Q: A nanobody against this acyl carrier protein faces mixed chemistry, because a greasy helical stretch lies close to acidic side chains and to a loop carrying positive charge. What can sit against all of that at once? Both chains are numbered sequentially as shown.
Target, acyl carrier protein from Cyanophyceae: MSNQPLTTLEKSTITSEIVSLILANVRDIAEEQDIEISDNLDENTPLFGKHGLFDSLGLVSLVVAVEEAIADKYGVTVSLADEKAMSQKHSPYRNISSLAEYASSLIPTET
Starting nanobody: QVQLQESGGGLVQAGGSLRLSCAASGNIYDLAIIGWYRQAPGKEREFVAAITLGVITLYADSVKGRFTISRDNAKNTVYLQMNSLKPEDTAVYYCASFGWEYWGQGTQVTVSS

A: On the target, L59, V60, V63 and M86 are greasy, F48 and Y93 are aromatic, D82 and E83 are negative, and K89 and R94 are positive. Structures and outcomes here are all computed, by scoring modelled interfaces, and none is measured. The starting nanobody has no reliably modelled placement, so its contacts can't be read yet.

Q: Round 1 is Y29D, in the binder's CDR1. What happens when an aromatic ring becomes a small acid?

A: Y29 has no dependable contacts to lose. Computed binding is essentially unchanged, and the working design stays as it was. D29 isn't reliably placed either, so the contacts offer no explanation.

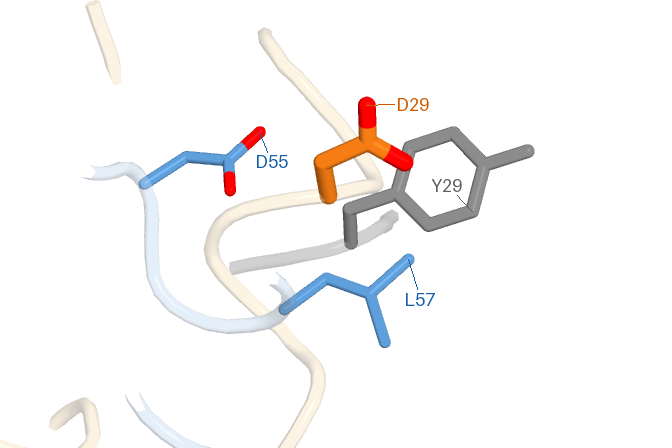
Close-up of Y29D, with the old side chain in gray, the new one in orange, and the target's D55 and L57 in blue. Each close-up shows one of several predicted models, with close polar atoms joined by dashes; the text follows the consensus of the predictions, so the two can differ.

Q: Round 2 goes to CDR3 with W100D. Does the large W100 matter?

A: Its role is unreadable in the starting design. The edit is predicted to make no real difference, so W100 stays. The placement remains uncertain, and nothing can be said about what D100 touches.

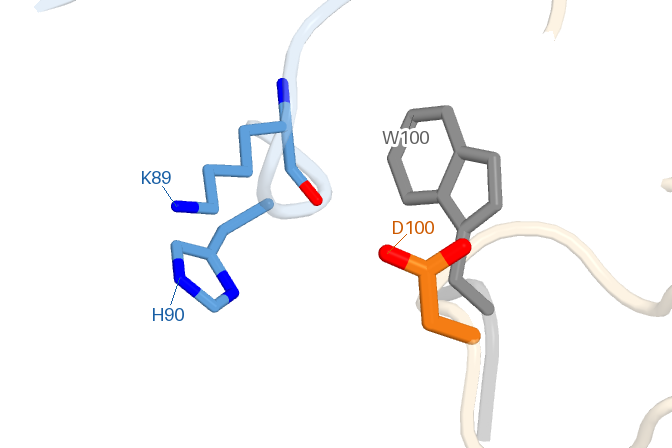
Close-up of W100D, with the old binder laid onto the new pose and the target's K89 and H90 drawn.

Q: Round 3 reverses a charge in CDR1: D30K. How does that fare?

A: D30 also starts without a trustworthy contact. This time the variant is predicted to bind more weakly, and D30 is kept. With no reliable pose before or after, the reason stays open.

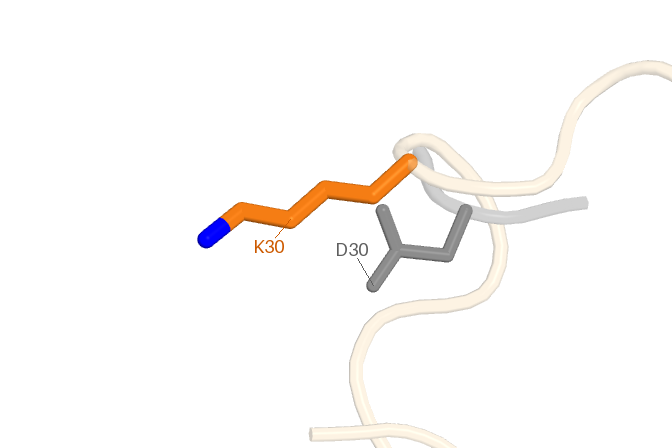
Close-up of D30K, with the old binder laid onto the new pose and no target residue close enough to be drawn.

Q: Round 4 is F98N in CDR3, a greasy ring traded for a polar amide. Is F98 needed?

A: The starting model can't say what F98 does. Computed binding holds level, and F98 remains in the working design. N98 has no settled position from which to judge the swap.

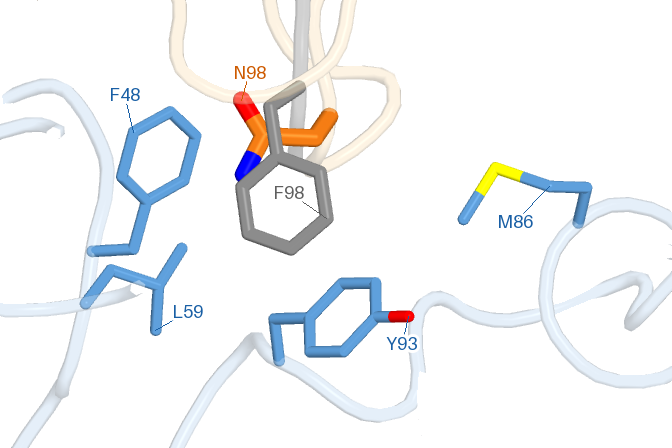
Close-up of F98N, with the target's F48, L59, M86 and Y93 drawn.

Q: Round 5 is E101N, also in CDR3. It removes a negative charge at nearly constant size. Does that matter?

A: E101 has no readable partner at this stage. The edit is expected to hurt, so E101 stays. The lost charge may be the cause, but no contact is available to confirm it.

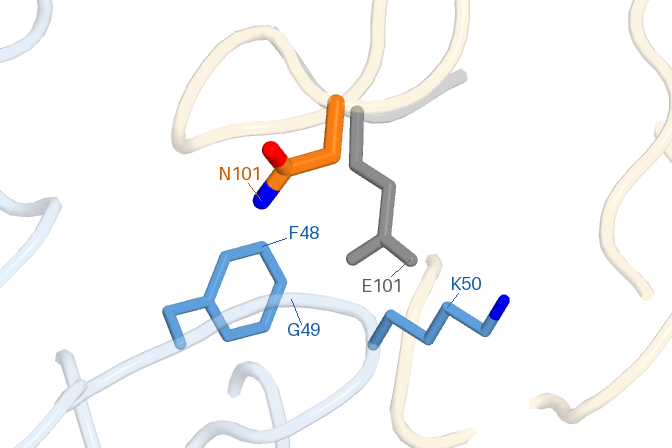
Close-up of E101N, with the target's F48, G49 and K50 drawn.

Q: Round 6 joins two edits, T52V in CDR2 + G99A in CDR3. What do two small greasy additions do?

A: Neither T52 nor G99 has a defined contact beforehand. Computed binding goes up, and both edits are carried forward. The nanobody now has a readable placement, in which V52 rests against the target's M86 and A99 just grazes S91. V52 suits a greasy neighbor, but the edits came together, so the gain can't be assigned to either.

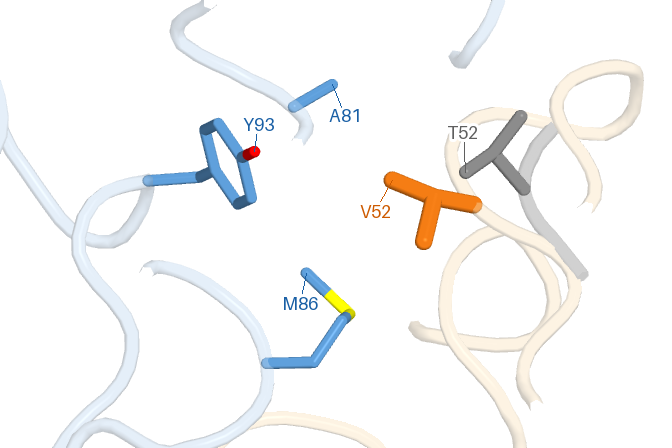
Close-up of T52V from the paired edit, with the old binder laid onto the new pose and the target's A81, M86 and Y93 drawn.

Q: Round 7 is L58I in CDR2. Does the shape of a greasy side chain matter here?

A: L58 lies against the target's D82. The prediction is a tie, so L58 stays. I58 touches D82, E83 and M86, while V52 loses M86. Leucine and isoleucine are alike in size and greasiness, which probably explains the even result.

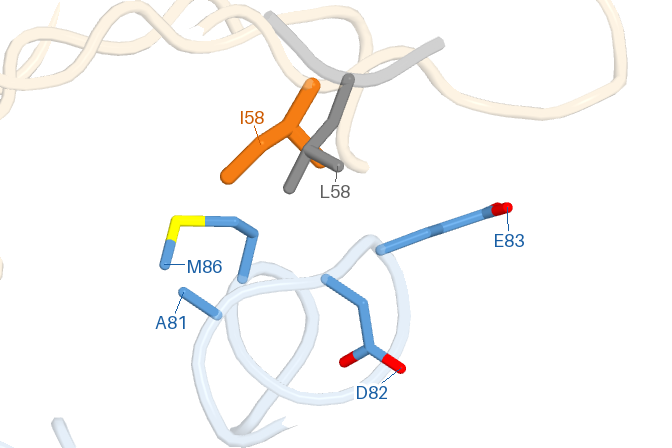
Close-up of L58I, with the target's A81, D82, E83 and M86 drawn.

Q: Round 8 tries L58K. Wouldn't a positive charge welcome D82 and E83?

A: On paper it should, since L58 offers D82 only a greasy surface. Yet computed binding goes down, and the edit is dropped. The reliable placement disappears too. Opposite charge alone evidently doesn't make up for the leucine, though no contact shows why.

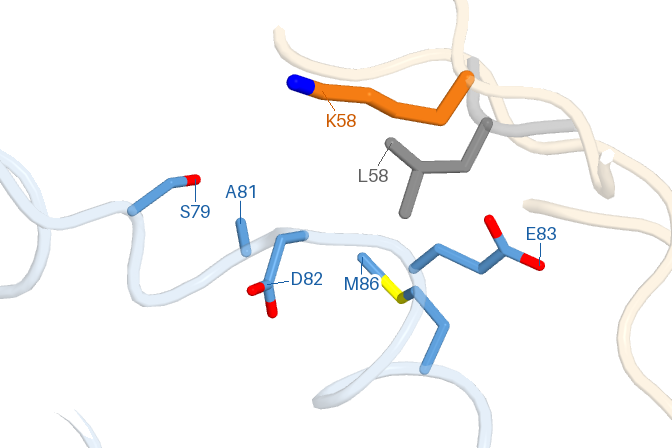
Close-up of L58K, with the target's S79, A81, D82, E83 and M86 drawn.

Q: Round 9 pairs Y29P in CDR1 + L53R in CDR2. What is at stake?

A: Y29 rests on the target's G49 and K50, while L53 covers L59, V60, V63 and A81. The pair brings a predicted loss, and the working design is unchanged. Neither new residue has a dependable contact. A charged arginine is a poor match for that greasy patch, but the proline may share the blame.

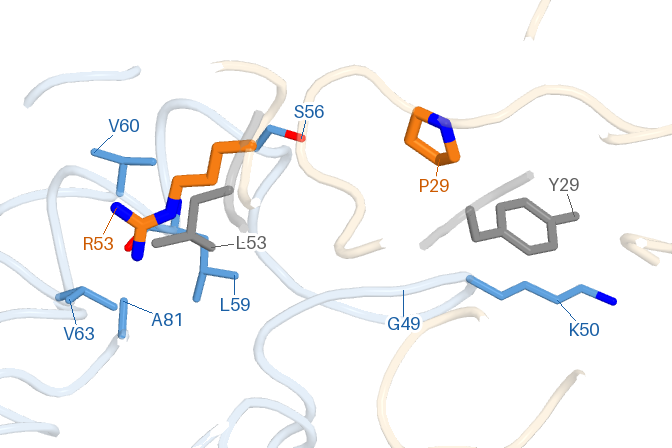
Close-up of Y29P + L53R, with the variant laid onto the earlier design's pose and the target's G49, K50, S56, L59, V60, V63 and A81 drawn.

Q: Round 10 is I33L in CDR1, another swap between greasy side chains. Is it as neutral as it looks?

A: I33 touches the target's M86 and Y93. Predicted binding barely moves, so I33 is kept. L33 leans on S56 instead of those two. The unchanged greasiness may be why the model tolerates the exchange.

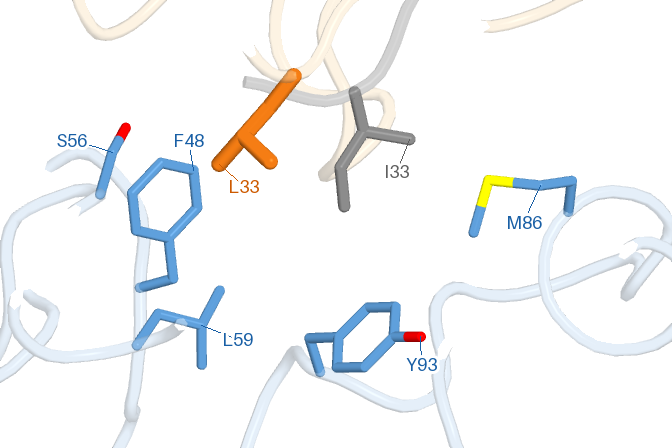
Close-up of I33L, with the target's F48, S56, L59, M86 and Y93 drawn.

Q: Round 11 returns to CDR2 with L58H. Could a polar ring do the job beside D82?

A: L58 still has its greasy contact with D82. The histidine variant is predicted to bind more weakly and isn't kept. Its placement is no longer reliable. Like lysine, histidine is more polar than leucine, and that may be the shared weakness.

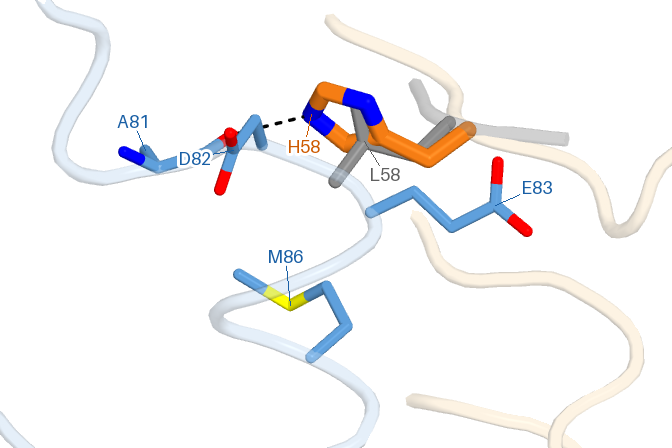
Close-up of L58H, with the target's A81, D82, E83 and M86 drawn.

Q: Round 12 is W100N in CDR3. What does the tryptophan do now that the pose is readable?

A: W100 lies against the target's M86 and S91. Replacing it brings a predicted gain, and N100 joins the working design. The whole pose shifts: N100 meets F48, A32 reaches S56, Y37 reaches M86 and A99 reaches F48, while L53 gives up V63. Losing the bulky ring may let the nanobody settle differently.

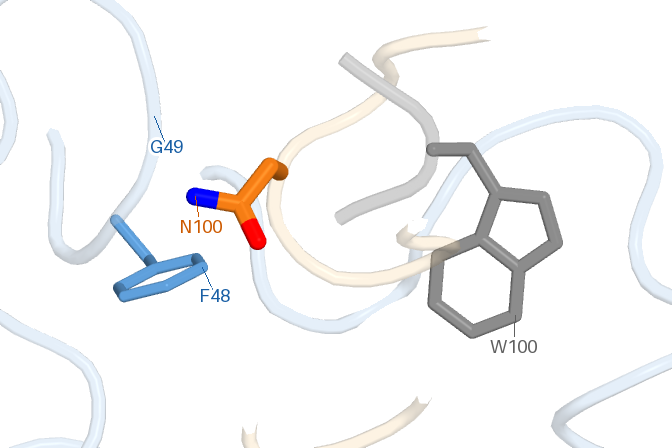
Close-up of W100N, with the old binder laid onto the new pose and the target's F48 and G49 drawn.

Q: Round 13 is F98I in CDR3. Can a smaller greasy side chain stand in for the ring?

A: F98 spans the target's A85, M86, S91 and P92. The edit is expected to hurt, and F98 stays. I98 keeps only M86, and A99 loses Y93, although A50 and L58 gain M86. Isoleucine is probably too small to cover the same surface.

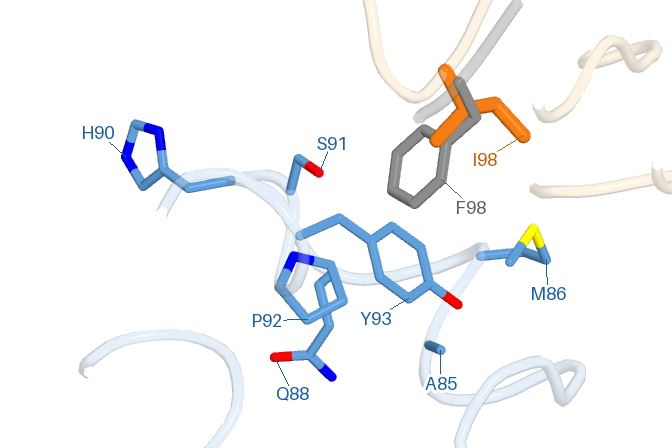
Close-up of F98I, with the target's A85, M86, Q88, H90, S91, P92 and Y93 drawn.

Q: Round 14 combines L53F in CDR2 + N100D in CDR3. What do the old residues hold?

A: L53 touches only the target's V60, and N100 sits on F48. Together the edits are predicted to bind more tightly, and both are kept. F53 spreads over L59, V60, V63 and A81, while D100 only brushes F48 and G49. E101 gains a salt bridge with R94, but D30's backbone hydrogen bond to S56 and A99's contact with Y93 are lost. The larger greasy ring suits its patch, though the pair doesn't show which edit helps.

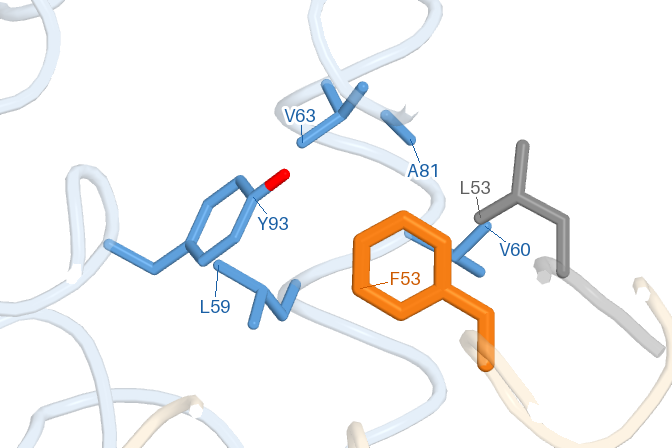
Close-up of L53F from the paired edit, with the target's L59, V60, V63, A81 and Y93 drawn.

Q: Round 15 brings back Y29D, now in a different working design. Does the context change the answer?

A: Y29 has only a marginal contact with the target's S56. Here computed binding goes up, where the same edit made no difference in round 1, and D29 is carried forward. D29 has no more contact than Y29 had. Elsewhere A99 regains Y93 and D100 gains G49, while F98 loses Q88. These small shifts don't clearly explain the gain.

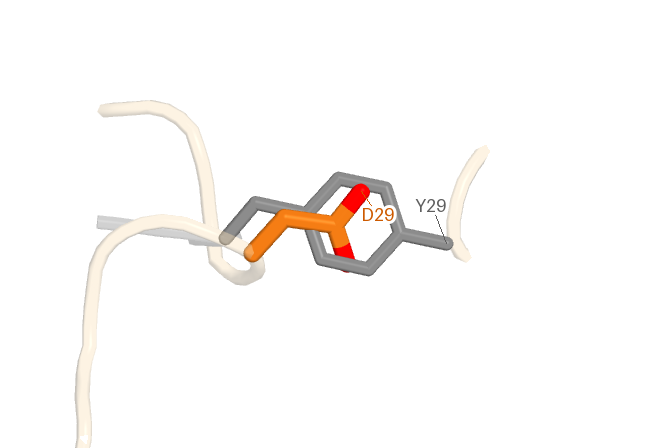
Close-up of Y29D in the later working design, with no target residue close enough to be drawn.

Q: Round 16 joins A32V in CDR1 + F98I in CDR3. Can extra bulk at one position offset a smaller side chain at the other?

A: A32 touches the target's F48 and S56, and F98 covers M86, S91 and P92. The outcome is a predicted loss, so neither edit is kept. V32 holds the same two contacts, but I98 retains only M86. V52, F53 and D100 each lose a contact as well. The smaller residue at 98 is a likely contributor, as in round 13, while A32V has no test of its own.

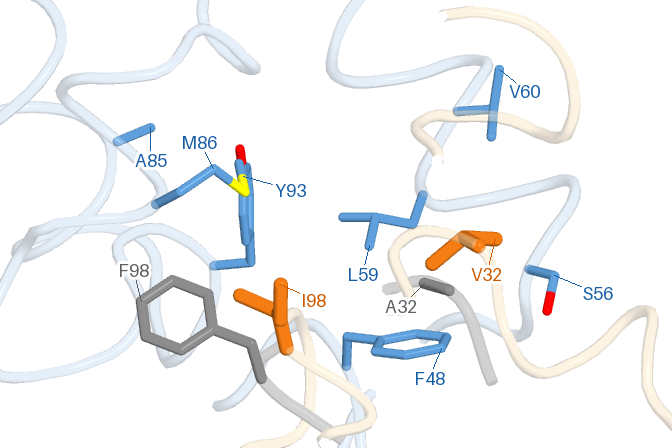
Close-up of A32V + F98I, with the target's F48, S56, L59, V60, A85, M86 and Y93 drawn.

Q: Which design comes out best?

A: The one from round 15, carrying Y29D, T52V, L53F, G99A and W100D relative to the start. Its predicted improvement over the start is large, and its modelled placement is confident.
Final nanobody: QVQLQESGGGLVQAGGSLRLSCAASGNIDDLAIIGWYRQAPGKEREFVAAIVFGVITLYADSVKGRFTISRDNAKNTVYLQMNSLKPEDTAVYYCASFADEYWGQGTQVTVSS

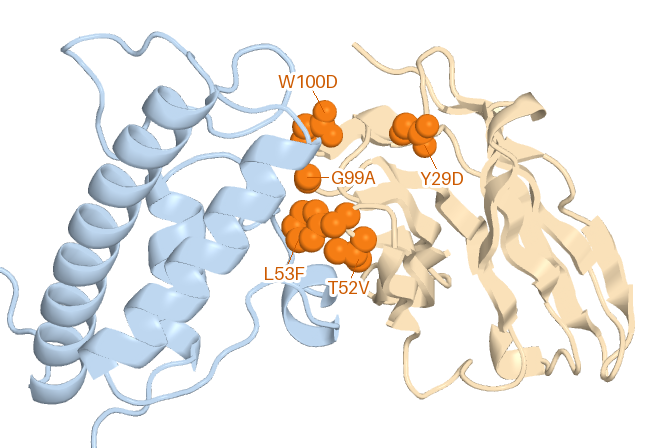
The whole final complex, with the target in pale blue, the binder in pale orange, and the side chains that differ from the start as orange spheres.

Q: So what does this target want from a binder?

A: The predictions favor greasy side chains over its greasy patch. F53 covers L59, V60, V63 and A81, while V52, I33, Y37, F47 and F98 gather around M86. Position 98 favors a broad aromatic: isoleucine does worse in both rounds that try it once the pose is readable, although F98N was neutral at the start. Position 58 favors leucine or isoleucine, and lysine and histidine both fail there despite the nearby acids.

Near the target's 89-94 loop, keep E101. It contacts H90, S91 and R94, its side chain hydrogen-bonds to the backbone of S91, and its one replacement was predicted to hurt. At 100, a small polar residue is favored over tryptophan in the readable pose, with the aspartate's own share unproven. Avoid arginine at 53, with the caution that it was tried only alongside Y29P. One untested blemish remains: the binder's D61 sits close to the target's E83, and like charges repel.